Biochemist: This site on Caenorhabditis elegans thymidylate kinase spans a charged loop, a strand and a helix. How does an antibody Fv compete with water for so polar a surface?

The target is MATDQKRGLLIVFEGLDRSGKSTQAKRLVESINKKSTESGDASSSPSAVLQAFPDRSSSIGKLIDQYLRKEIDMDEHALHLLFSADRFSKNQMIRDNIAKGIDVICDRYCYSGVAYSLAKGLPEQWVRSSDVGLPKPDAVLFFDVSPEVAAQRGGFGEERLETATIQQKVAAVMPTLRDDAYWKTVNADGDLDSVEKNVFRIYENLDREKPFESLEKI

The starting Fv is VH: QITLKESGPTLVKPTQTLTLTCTVSGFSLSNDGVNWIRQPPGKALEWLGVIYTGGSTRYNAAFMSRLTITKDNSKNQVVLTMNNMDPVDTATYYCARKGHMGWGDYFDYWGQGTLVTVSS VL: DIQMTQSPSSLSASVGDRVTITCKASQEIWMFVAWYQQKPGKAPKLLIYDASNLETGVPDRFSGSGYGTDFTFTISSLQPEDIATYFCQQHNKYPWTFGQGTKLEIK

Co-folded model of the target and the binder:
């Protein structure tokens, strides 16, 4: 057993709508916590937590949710900054969990924010600047799904950002954000169980011999 | 068409520094990492190190005290610098692009390699 | 470091034969093995990654299998253009390490 002082990992799930990433993020968190419970750990704290962005339950996230549900309109620059503010509102919670040795699995992060705003034509330098200072992920799992498989999945097109046009532009931008030192592409065309096994193998191979001081900033 | 090409000296004297340049085409160094691998005559391939898209590096511990990898995205060049060369460092040196999928580094495109001989 | 022990070191077979090459890792590497083909004087070419996933454009007569420590590479029906040296490589943990190769010749 390594020292009790090793930190948790910040793991980000990114991908287009209907890629299965949200399901896989939930499954990973459940798998980590189930394994902890089976070991007889009496701790009241989980071994992993899920954090979705936007956080639609927060004050900032409720405004974003209204926009996404087409209940309000807002300037695209204002929207971009709200998405970024939503992420920063969770900055301390993320750092506190990581310091306790708790993994934080994010369902979307700044890469979604950048990709969608670039897809809308906002200036790149401005778009990238707002998230400077967020904790840098230890890994980004990017869920790559073929258009054919994505088209077969339900629920598409109900929210403002779920159009084919926006998704095509996001698909073109997202690879330009990749840093393959910590981005891992996951083939998401397989069934949910086979994808889950691959995700878990990637998770288990991540380097855990890191002190808290090694958590970098964007 | 994706290509990688190694260039630099083919003969180096012991104790000298080797500098090899990998010039890439058909992909961007901002999108894909590049690895250096060598093959001594009659022996297995040896991984030397990698530079990732964001500029971070990782080196084989056996060489890391004398190995530096840098890049210039605008010139499509990755540069290997290896200090204090010895005759045992005689090998064919390859650069190779990191594959996109899954875990770890495997190498989907390789340069043709360049033989570097270290002798007096 | 993870050692990759490849066998045989050389192999001679006829066109149409099924060819099998093996690789054994010195420790658990799950499915994280790649296979390469290298013809004399040419660059290595990736055939397979993750033990069994065929790289785009690779003919389906090439296949791989295995999990854990024991891995197999197969050519189902040998073709004249398959004369080459074949290498396995683990991509589980740094440093990435290679088998010593199998030289394949046609009778």
């Amino acid at each position: 057993m390594a020292t009790d002082q090793k930190r948790g990992l910040l793991i980000v799930f990114e991908g287009l709508d209907r890629s299965g990433k949200s399901t896989q993020a939930k499954r990973l968190v459940e798998s980590i916590n189930k394994k902890s419970t089976e070991s007889g750990d009496a701790s009241s704290s989980p071994s992993a937590v899920l954090q979705a962005f936007p956080d639609r339950s927060s004050s900032i996230g409720k405004l974003i949710d209204q926009y996404l549900r087409k209940e309000i309109d807002m300037d695209e620059h204002a929207l971009h900054l709200l998405f970024s503010a939503d992420r920063f509102s969770k900055n301390q919670m993320i750092r506190d969990n990581i310091a306790k040795g708790i993994d934080v699995i994010c369902d979307r992060y700044c890469y979604s924010g950048v990709a969608y705003s670039l897809a809308k034509g906002l200036p790149e330098q401005w778009v990238r600047s707002s998230d400077v200072g967020l904790p840098k992920p230890d890994a980004v799992l990017f869920f790559d799904v073929s258009p054919e498989v994505a088209a077969q999945r339900g629920g598409f097109g109900e929210e403002r950002l779920e159009t084919a046009t926006i998704q095509q532009k996001v698909a073109a931008v997202m690879p330009t954000l990749r840093d393959d030192a910590y981005w891992k592409t996951v083939n998401a065309d397989g069934d949910l169980d086979s994808v889950e096994k691959n995700v878990f193998r990637i998770y288990e191979n991540l380097d855990r011999e890191k002190p808290f001081e090694s958590l970098e900033k964007i | 068409q994706i290509t990688l090409k190694e260039s630099g000296p083919t003969l180096v004297k012991p104790t000298q520094t080797l500098t090899l340049t990998c010039t890439v085409s058909g992909f961007s160094l901002s999108n894909d990492g590049v690895n250096w691998i060598r093959q001594p005559p009659g022996k297995a391939l040896e991984w030397l190190g990698v530079i990732y898209t964001g500029g971070s590096t990782r080196y084989n511990a056996a060489f890391m005290s004398r190995l530096t990898i840098t890049k210039d995205n605008s010139k499509n060049q990755v540069v290997l610098t290896m200090n204090n060369m010895d005759p045992v460092d005689t090998a064919t040196y390859y650069c190779a692009r990191k594959g996109h999928m899954g875990w770890g580094d495997y190498f989907d495109y390789w340069g043709q390699g360049t033989l570097v001989t270290v002798s007096s | 470091d993870i050692q990759m022990t490849q066998s045989p070191s050389s192999l001679s077979a006829s066109v149409g034969d099924r060819v099998t090459i093996t690789c054994k890792a010195s420790q658990e590497i799950w499915m994280f093995v790649a296979w390469y083909q290298q013809k004399p004087g040419k660059a290595p070419k990736l055939l397979i990654y993750d033990a069994s996933n065929l790289e785009t454009g690779v003919p389906d007569r090439f296949s791989g299998s295995g999990y854990g420590t024991d891995f197999t590479f197969t050519i189902s029906s040998l073709q004249p253009e398959d004369i080459a040296t074949y290498f396995c490589q683990q991509h589980n943990k740094y440093p990435w390490t290679f088998g010593q190769g199998t030289k394949l010749e046609i009778k």

Structural biologist: It needs to replace that water with well-placed partners. All structures and outcomes here are predicted rather than measured. Numbering is sequential along each chain; antibody residues carry VH or VL, and the rest are the target's.

Biochemist: Where does VH T to N at position 53 land relative to the start?

Structural biologist: Far below it, by prediction. The threonine hydrogen-bonds to D179 and the backbone of R178 and D180. With asparagine, the Fv cannot be placed reliably; perhaps the longer amide fits this loop poorly.

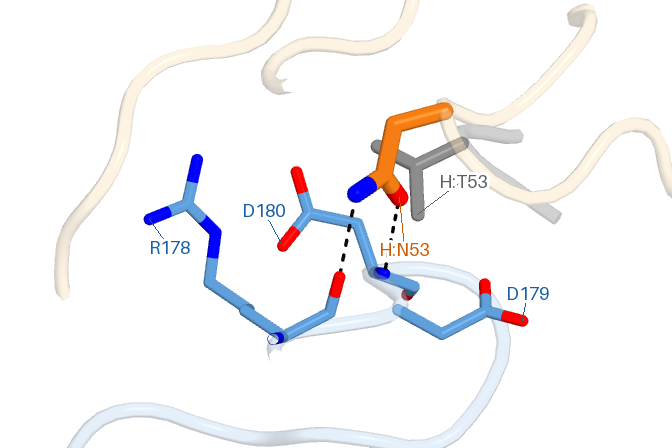
VH T to N at position 53, with the old side chain gray, the new orange, and target R178, D179 and D180 blue. Dashes in these pictures mark polar contacts in a single prediction; a bond that most other predictions lack is treated as absent in the text.

Biochemist: Do VH T to S at position 53 and VL E to D at position 28 push affinity up or down?

Structural biologist: Sharply up in the prediction, making this candidate the parent sequence. Serine keeps the backbone bonds and exchanges D179 for D180 as a partner, while VL W30 gains contact with E204. Neither VL acid touches the target steadily. Losing the methyl may settle the hydroxyl better, though the changes aren't separated.

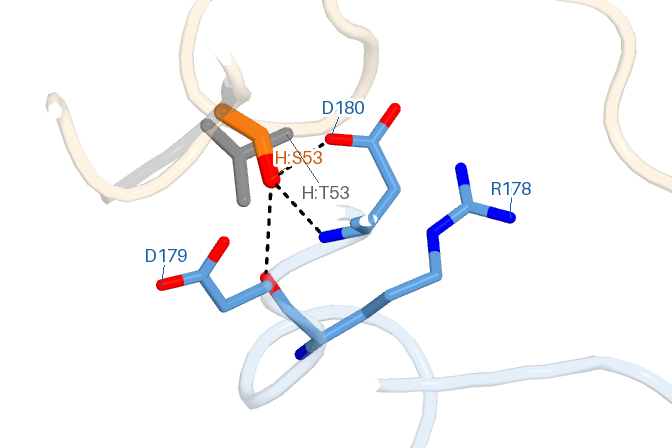
VH T to S at position 53, with target R178, D179 and D180.

Biochemist: What does VH S to N at position 53 do to the strength of the complex?

Structural biologist: It's predicted to weaken it greatly. Serine's hydrogen-bond network gives way to an uncertain placement, again suggesting that a small hydroxyl suits this loop.

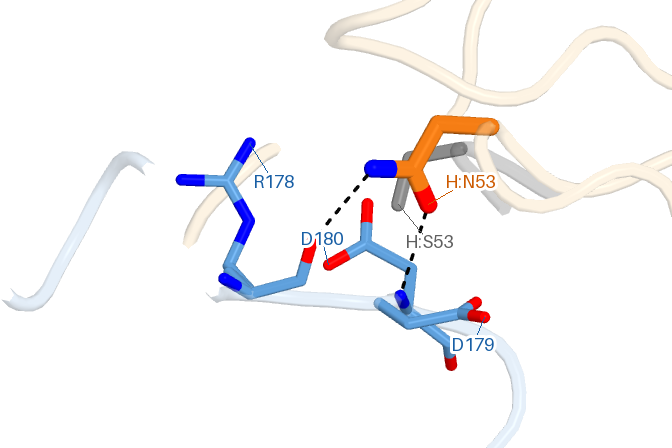
VH S to N at position 53, with target R178, D179 and D180.

Biochemist: Is VH S to K at position 53, with VH W to N at position 103, harmful or helpful?

Structural biologist: Very harmful, as modelled. Tryptophan lies against K184, I202, N205 and L206; asparagine contacts only K184 and T185. Lysine reaches the T176 and R178 backbone, but the Fv shifts and VH D32 loses its salt bridge to R178. Either change could be responsible.

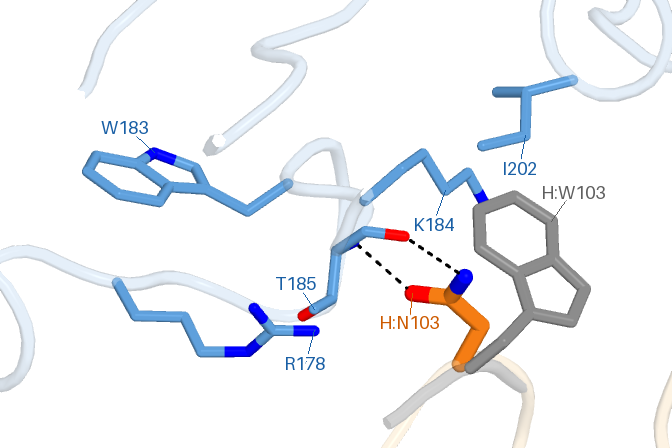
VH W to N at position 103, old binder overlaid on the new pose, with target K184, T185 and I202.

Biochemist: Do VH G to N at position 33 and VL D to E at position 28 compromise binding?

Structural biologist: Yes, predicted binding suffers badly. Glycine's backbone bonds to D180, and a side chain might crowd that approach, but no dependable arrangement emerges to confirm it.

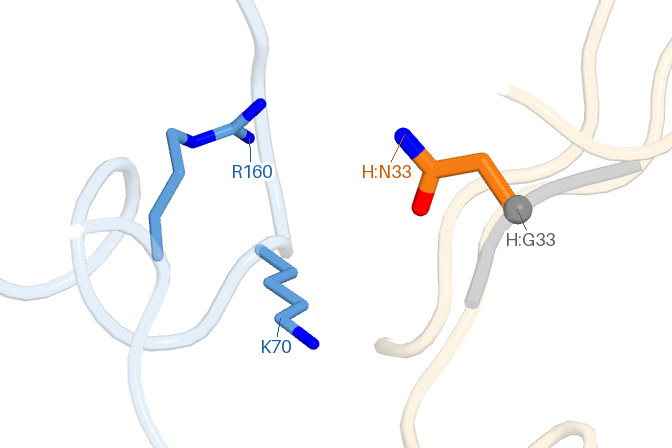
VH G to N at position 33, old binder overlaid on the new pose, with target K70 and R160.

Biochemist: What's the verdict on VH K to M at position 98 with VL D to E at position 28?

Structural biologist: Unfavourable, with much weaker predicted binding. Lysine rests against D180; methionine only grazes K184 in a different binding arrangement. VL position 28 still lacks a steady partner. Positive charge near D180 may matter.

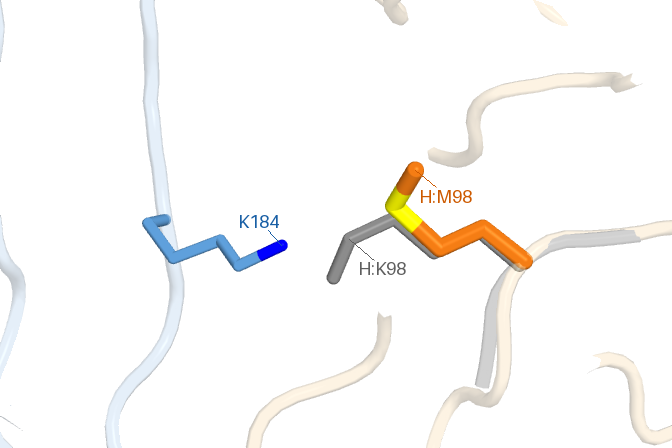
VH K to M at position 98, old binder overlaid on the new pose, with target K184.

Biochemist: Where does VH S to K at position 56, with VL D to E at position 28, land?

Structural biologist: Far below the parent sequence, by prediction. Serine merely brushes A181; lysine forms a salt bridge with E213 but approaches positive K136. The Fv shifts, breaking the VH D32 bridge to R178 and a VH S53 bond to D180. The new bridge may not repay those losses, although the recurring VL change could also contribute.

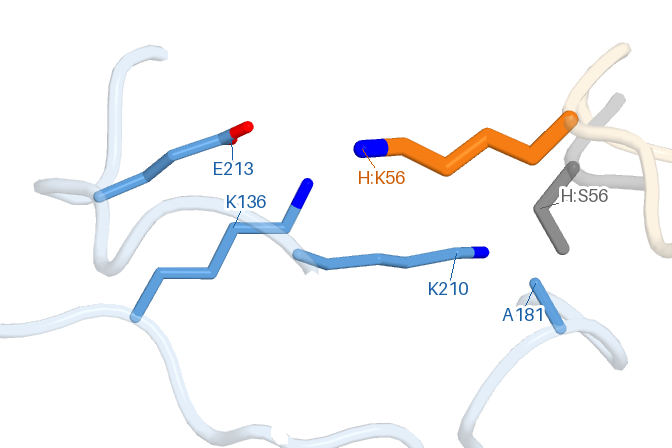
VH S to K at position 56, old binder overlaid on the new pose, with target K136, A181 and E213.

Biochemist: Do VH M to Y at position 101 and VL M to K at position 31 move affinity up or down?

Structural biologist: Slightly up, as computed, so both carry forward. Tyrosine keeps methionine's contacts with T185 and N187 and adds a hydrogen bond to D144. VL position 31 trades packing against R201 for a bond to N198, and VL D28 now pairs with R201. Better polar pairing plausibly explains the gain.

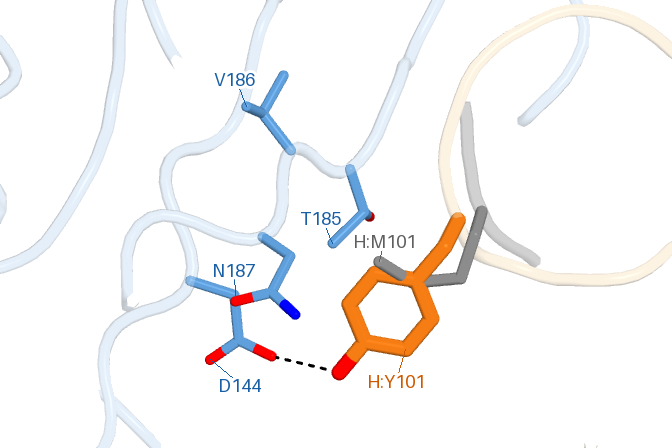
VH M to Y at position 101, with target D144, T185 and N187.

Biochemist: What do VH W to V at position 103, VL D to W at position 28 and VL F to Q at position 32 do to the complex?

Structural biologist: They're expected to weaken it greatly. Of tryptophan's partners, valine retains only I202. R201 loses both the VL aspartate and the phenylalanine ring, while glutamine bonds to N205. The backbone bond between VH G102 and T185 also goes, so the damage may be shared.

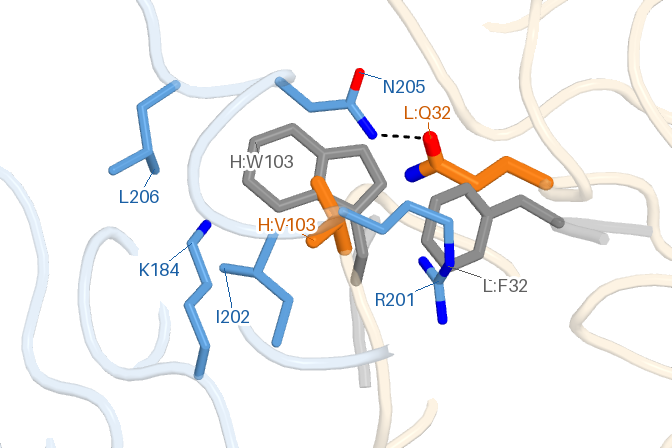
VH W to V at position 103 and VL F to Q at position 32, with target R201, I202 and N205.

Biochemist: Are VH Y to V at position 52, VH K to F at position 98 and VL F to H at position 32 harmful or helpful?

Structural biologist: Very harmful, the prediction suggests. In the parent sequence, the tyrosine covers D180 and A181, the lysine meets D180, and the phenylalanine meets R201. This candidate has no trustworthy placement, so its contacts cannot explain the loss.

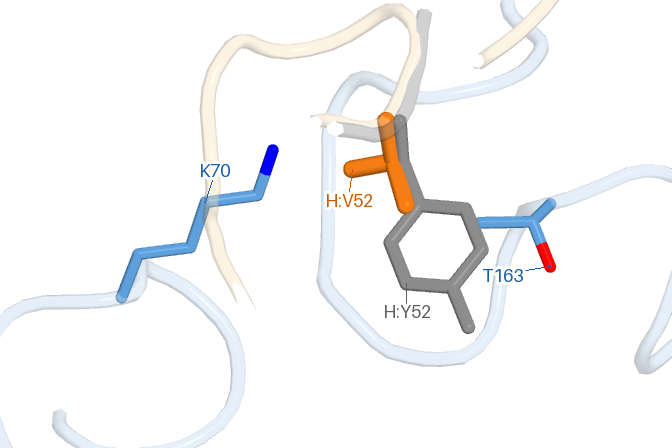
VH Y to V at position 52, old binder overlaid on the new pose, with target K70 and T163.

Biochemist: Do VH H to N at position 100, VH W to H at position 103 and VL W to D at position 30 compromise binding?

Structural biologist: No, predicted binding roughly matches the parent sequence, which stays. VH position 100 leaves R178 for a backbone bond to T185. VH H103 loses I202 and L206 but hydrogen-bonds to K184 and still touches N205. VL D30 covers less helix but takes over the R201 bridge from VL D28. Polar gains may offset lost packing.

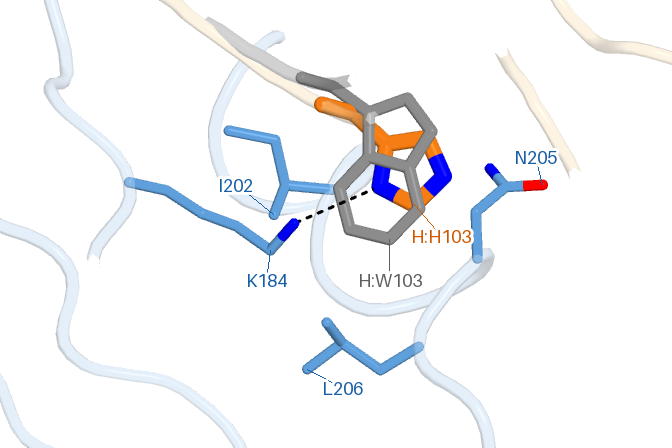
VH W to H at position 103, with target K184, I202, N205 and L206.

Biochemist: What's the verdict on VH H to Y at position 100, VL W to Y at position 30 and VL F to Y at position 32?

Structural biologist: Favourable: predicted binding improves, giving a new parent sequence. VH Y100 loses histidine's hydrogen bond to R178 but lies against both R178 and T185. VL Y30 gives up K197 and hydrogen-bonds to N198, and both VL rings still meet R201. Tyrosine's ring and hydroxyl may suit this polar surface, though no change is isolated.

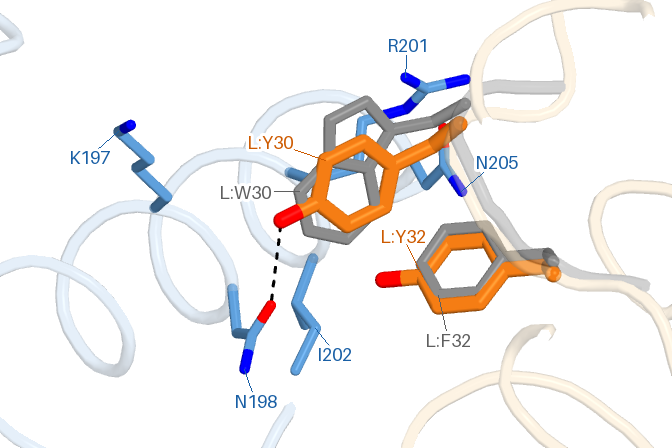
VL W to Y at position 30 and F to Y at position 32, with target N198 and R201.

Biochemist: Where does VH G to E at position 54, with VL Y to W at position 30, land?

Structural biologist: Far below the parent sequence in the prediction, with no reliable placement. Glycine's backbone bonds to D179 and K217, and the tyrosine to N198. Tryptophan is tolerated in earlier candidates, so I suspect glutamate crowds or repels the acidic loop.

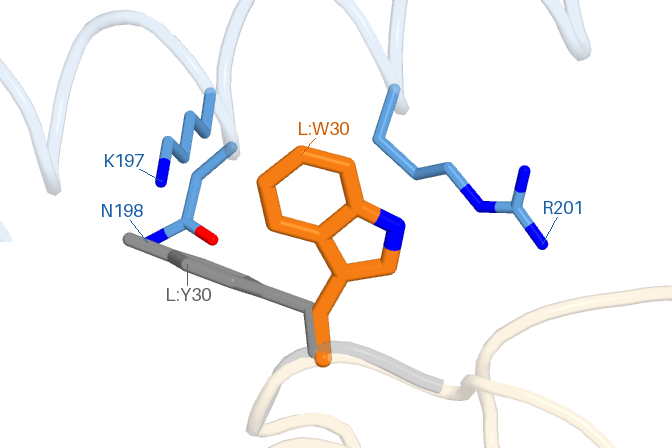
VL Y to W at position 30, old binder overlaid on the new pose, with target K197, N198 and R201.

Biochemist: Do VH S to M at position 56 and VH K to W at position 98 push affinity up or down?

Structural biologist: Far down, as computed, and the new contacts are uncertain. Serine only skims A181, whereas lysine sits against D180, where a bulky neutral ring may fit poorly.

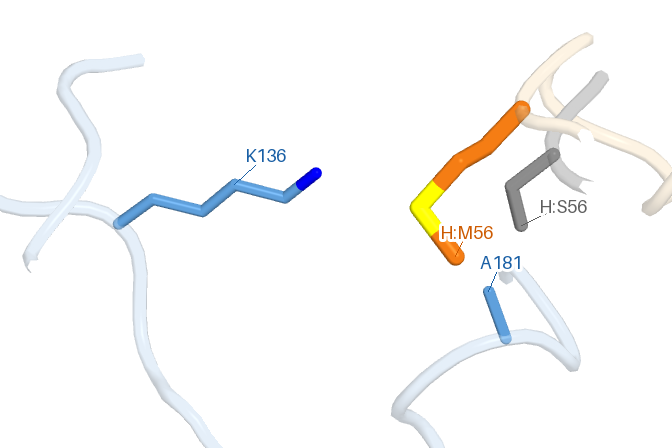
VH S to M at position 56, with target K136 and A181.

Biochemist: Which candidate ranks highest overall?

Structural biologist: The one carrying VH S53, Y100 and Y101 with VL D28, Y30, K31 and Y32. It's predicted to bind far better than the start, with a confidently modelled interface.

Its sequence is VH: QITLKESGPTLVKPTQTLTLTCTVSGFSLSNDGVNWIRQPPGKALEWLGVIYSGGSTRYNAAFMSRLTITKDNSKNQVVLTMNNMDPVDTATYYCARKGYYGWGDYFDYWGQGTLVTVSS VL: DIQMTQSPSSLSASVGDRVTITCKASQDIYKYVAWYQQKPGKAPKLLIYDASNLETGVPDRFSGSGYGTDFTFTISSLQPEDIATYFCQQHNKYPWTFGQGTKLEIK

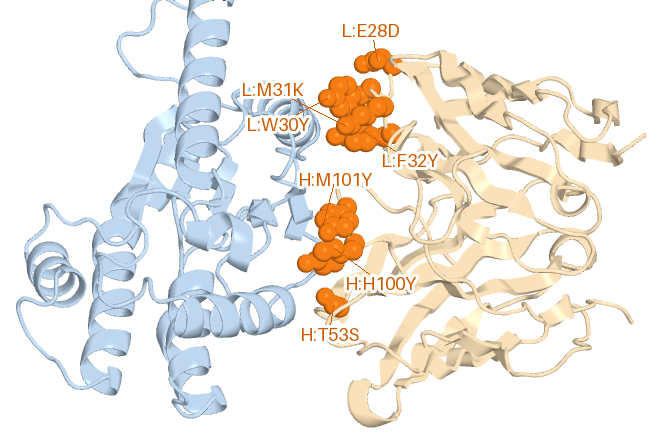
The final complex, target pale blue and binder pale orange, with side chains that differ from the start as orange spheres.

Biochemist: So what does this target want from a binder?

Structural biologist: At the loop from R178 to D180, the predictions favour a small hydroxyl at VH 53, glycines at VH 33 and 54, and VH D32, Y52 and K98 alongside. Along the strand, they favour tyrosines at VH 100 and 101 and the VH G102 backbone bond. VH W103 reaches across to the helix, though histidine serves in one combination. Around R201, they favour VL aromatic rings and a nearby acid, with hydrogen-bond partners for N198.

They disfavour asparagine at VH 53. Judging only from combined changes, they also disfavour replacing those glycines, enlarging VH 56, putting hydrophobic residues at VH 98, or removing the ring at VH 103.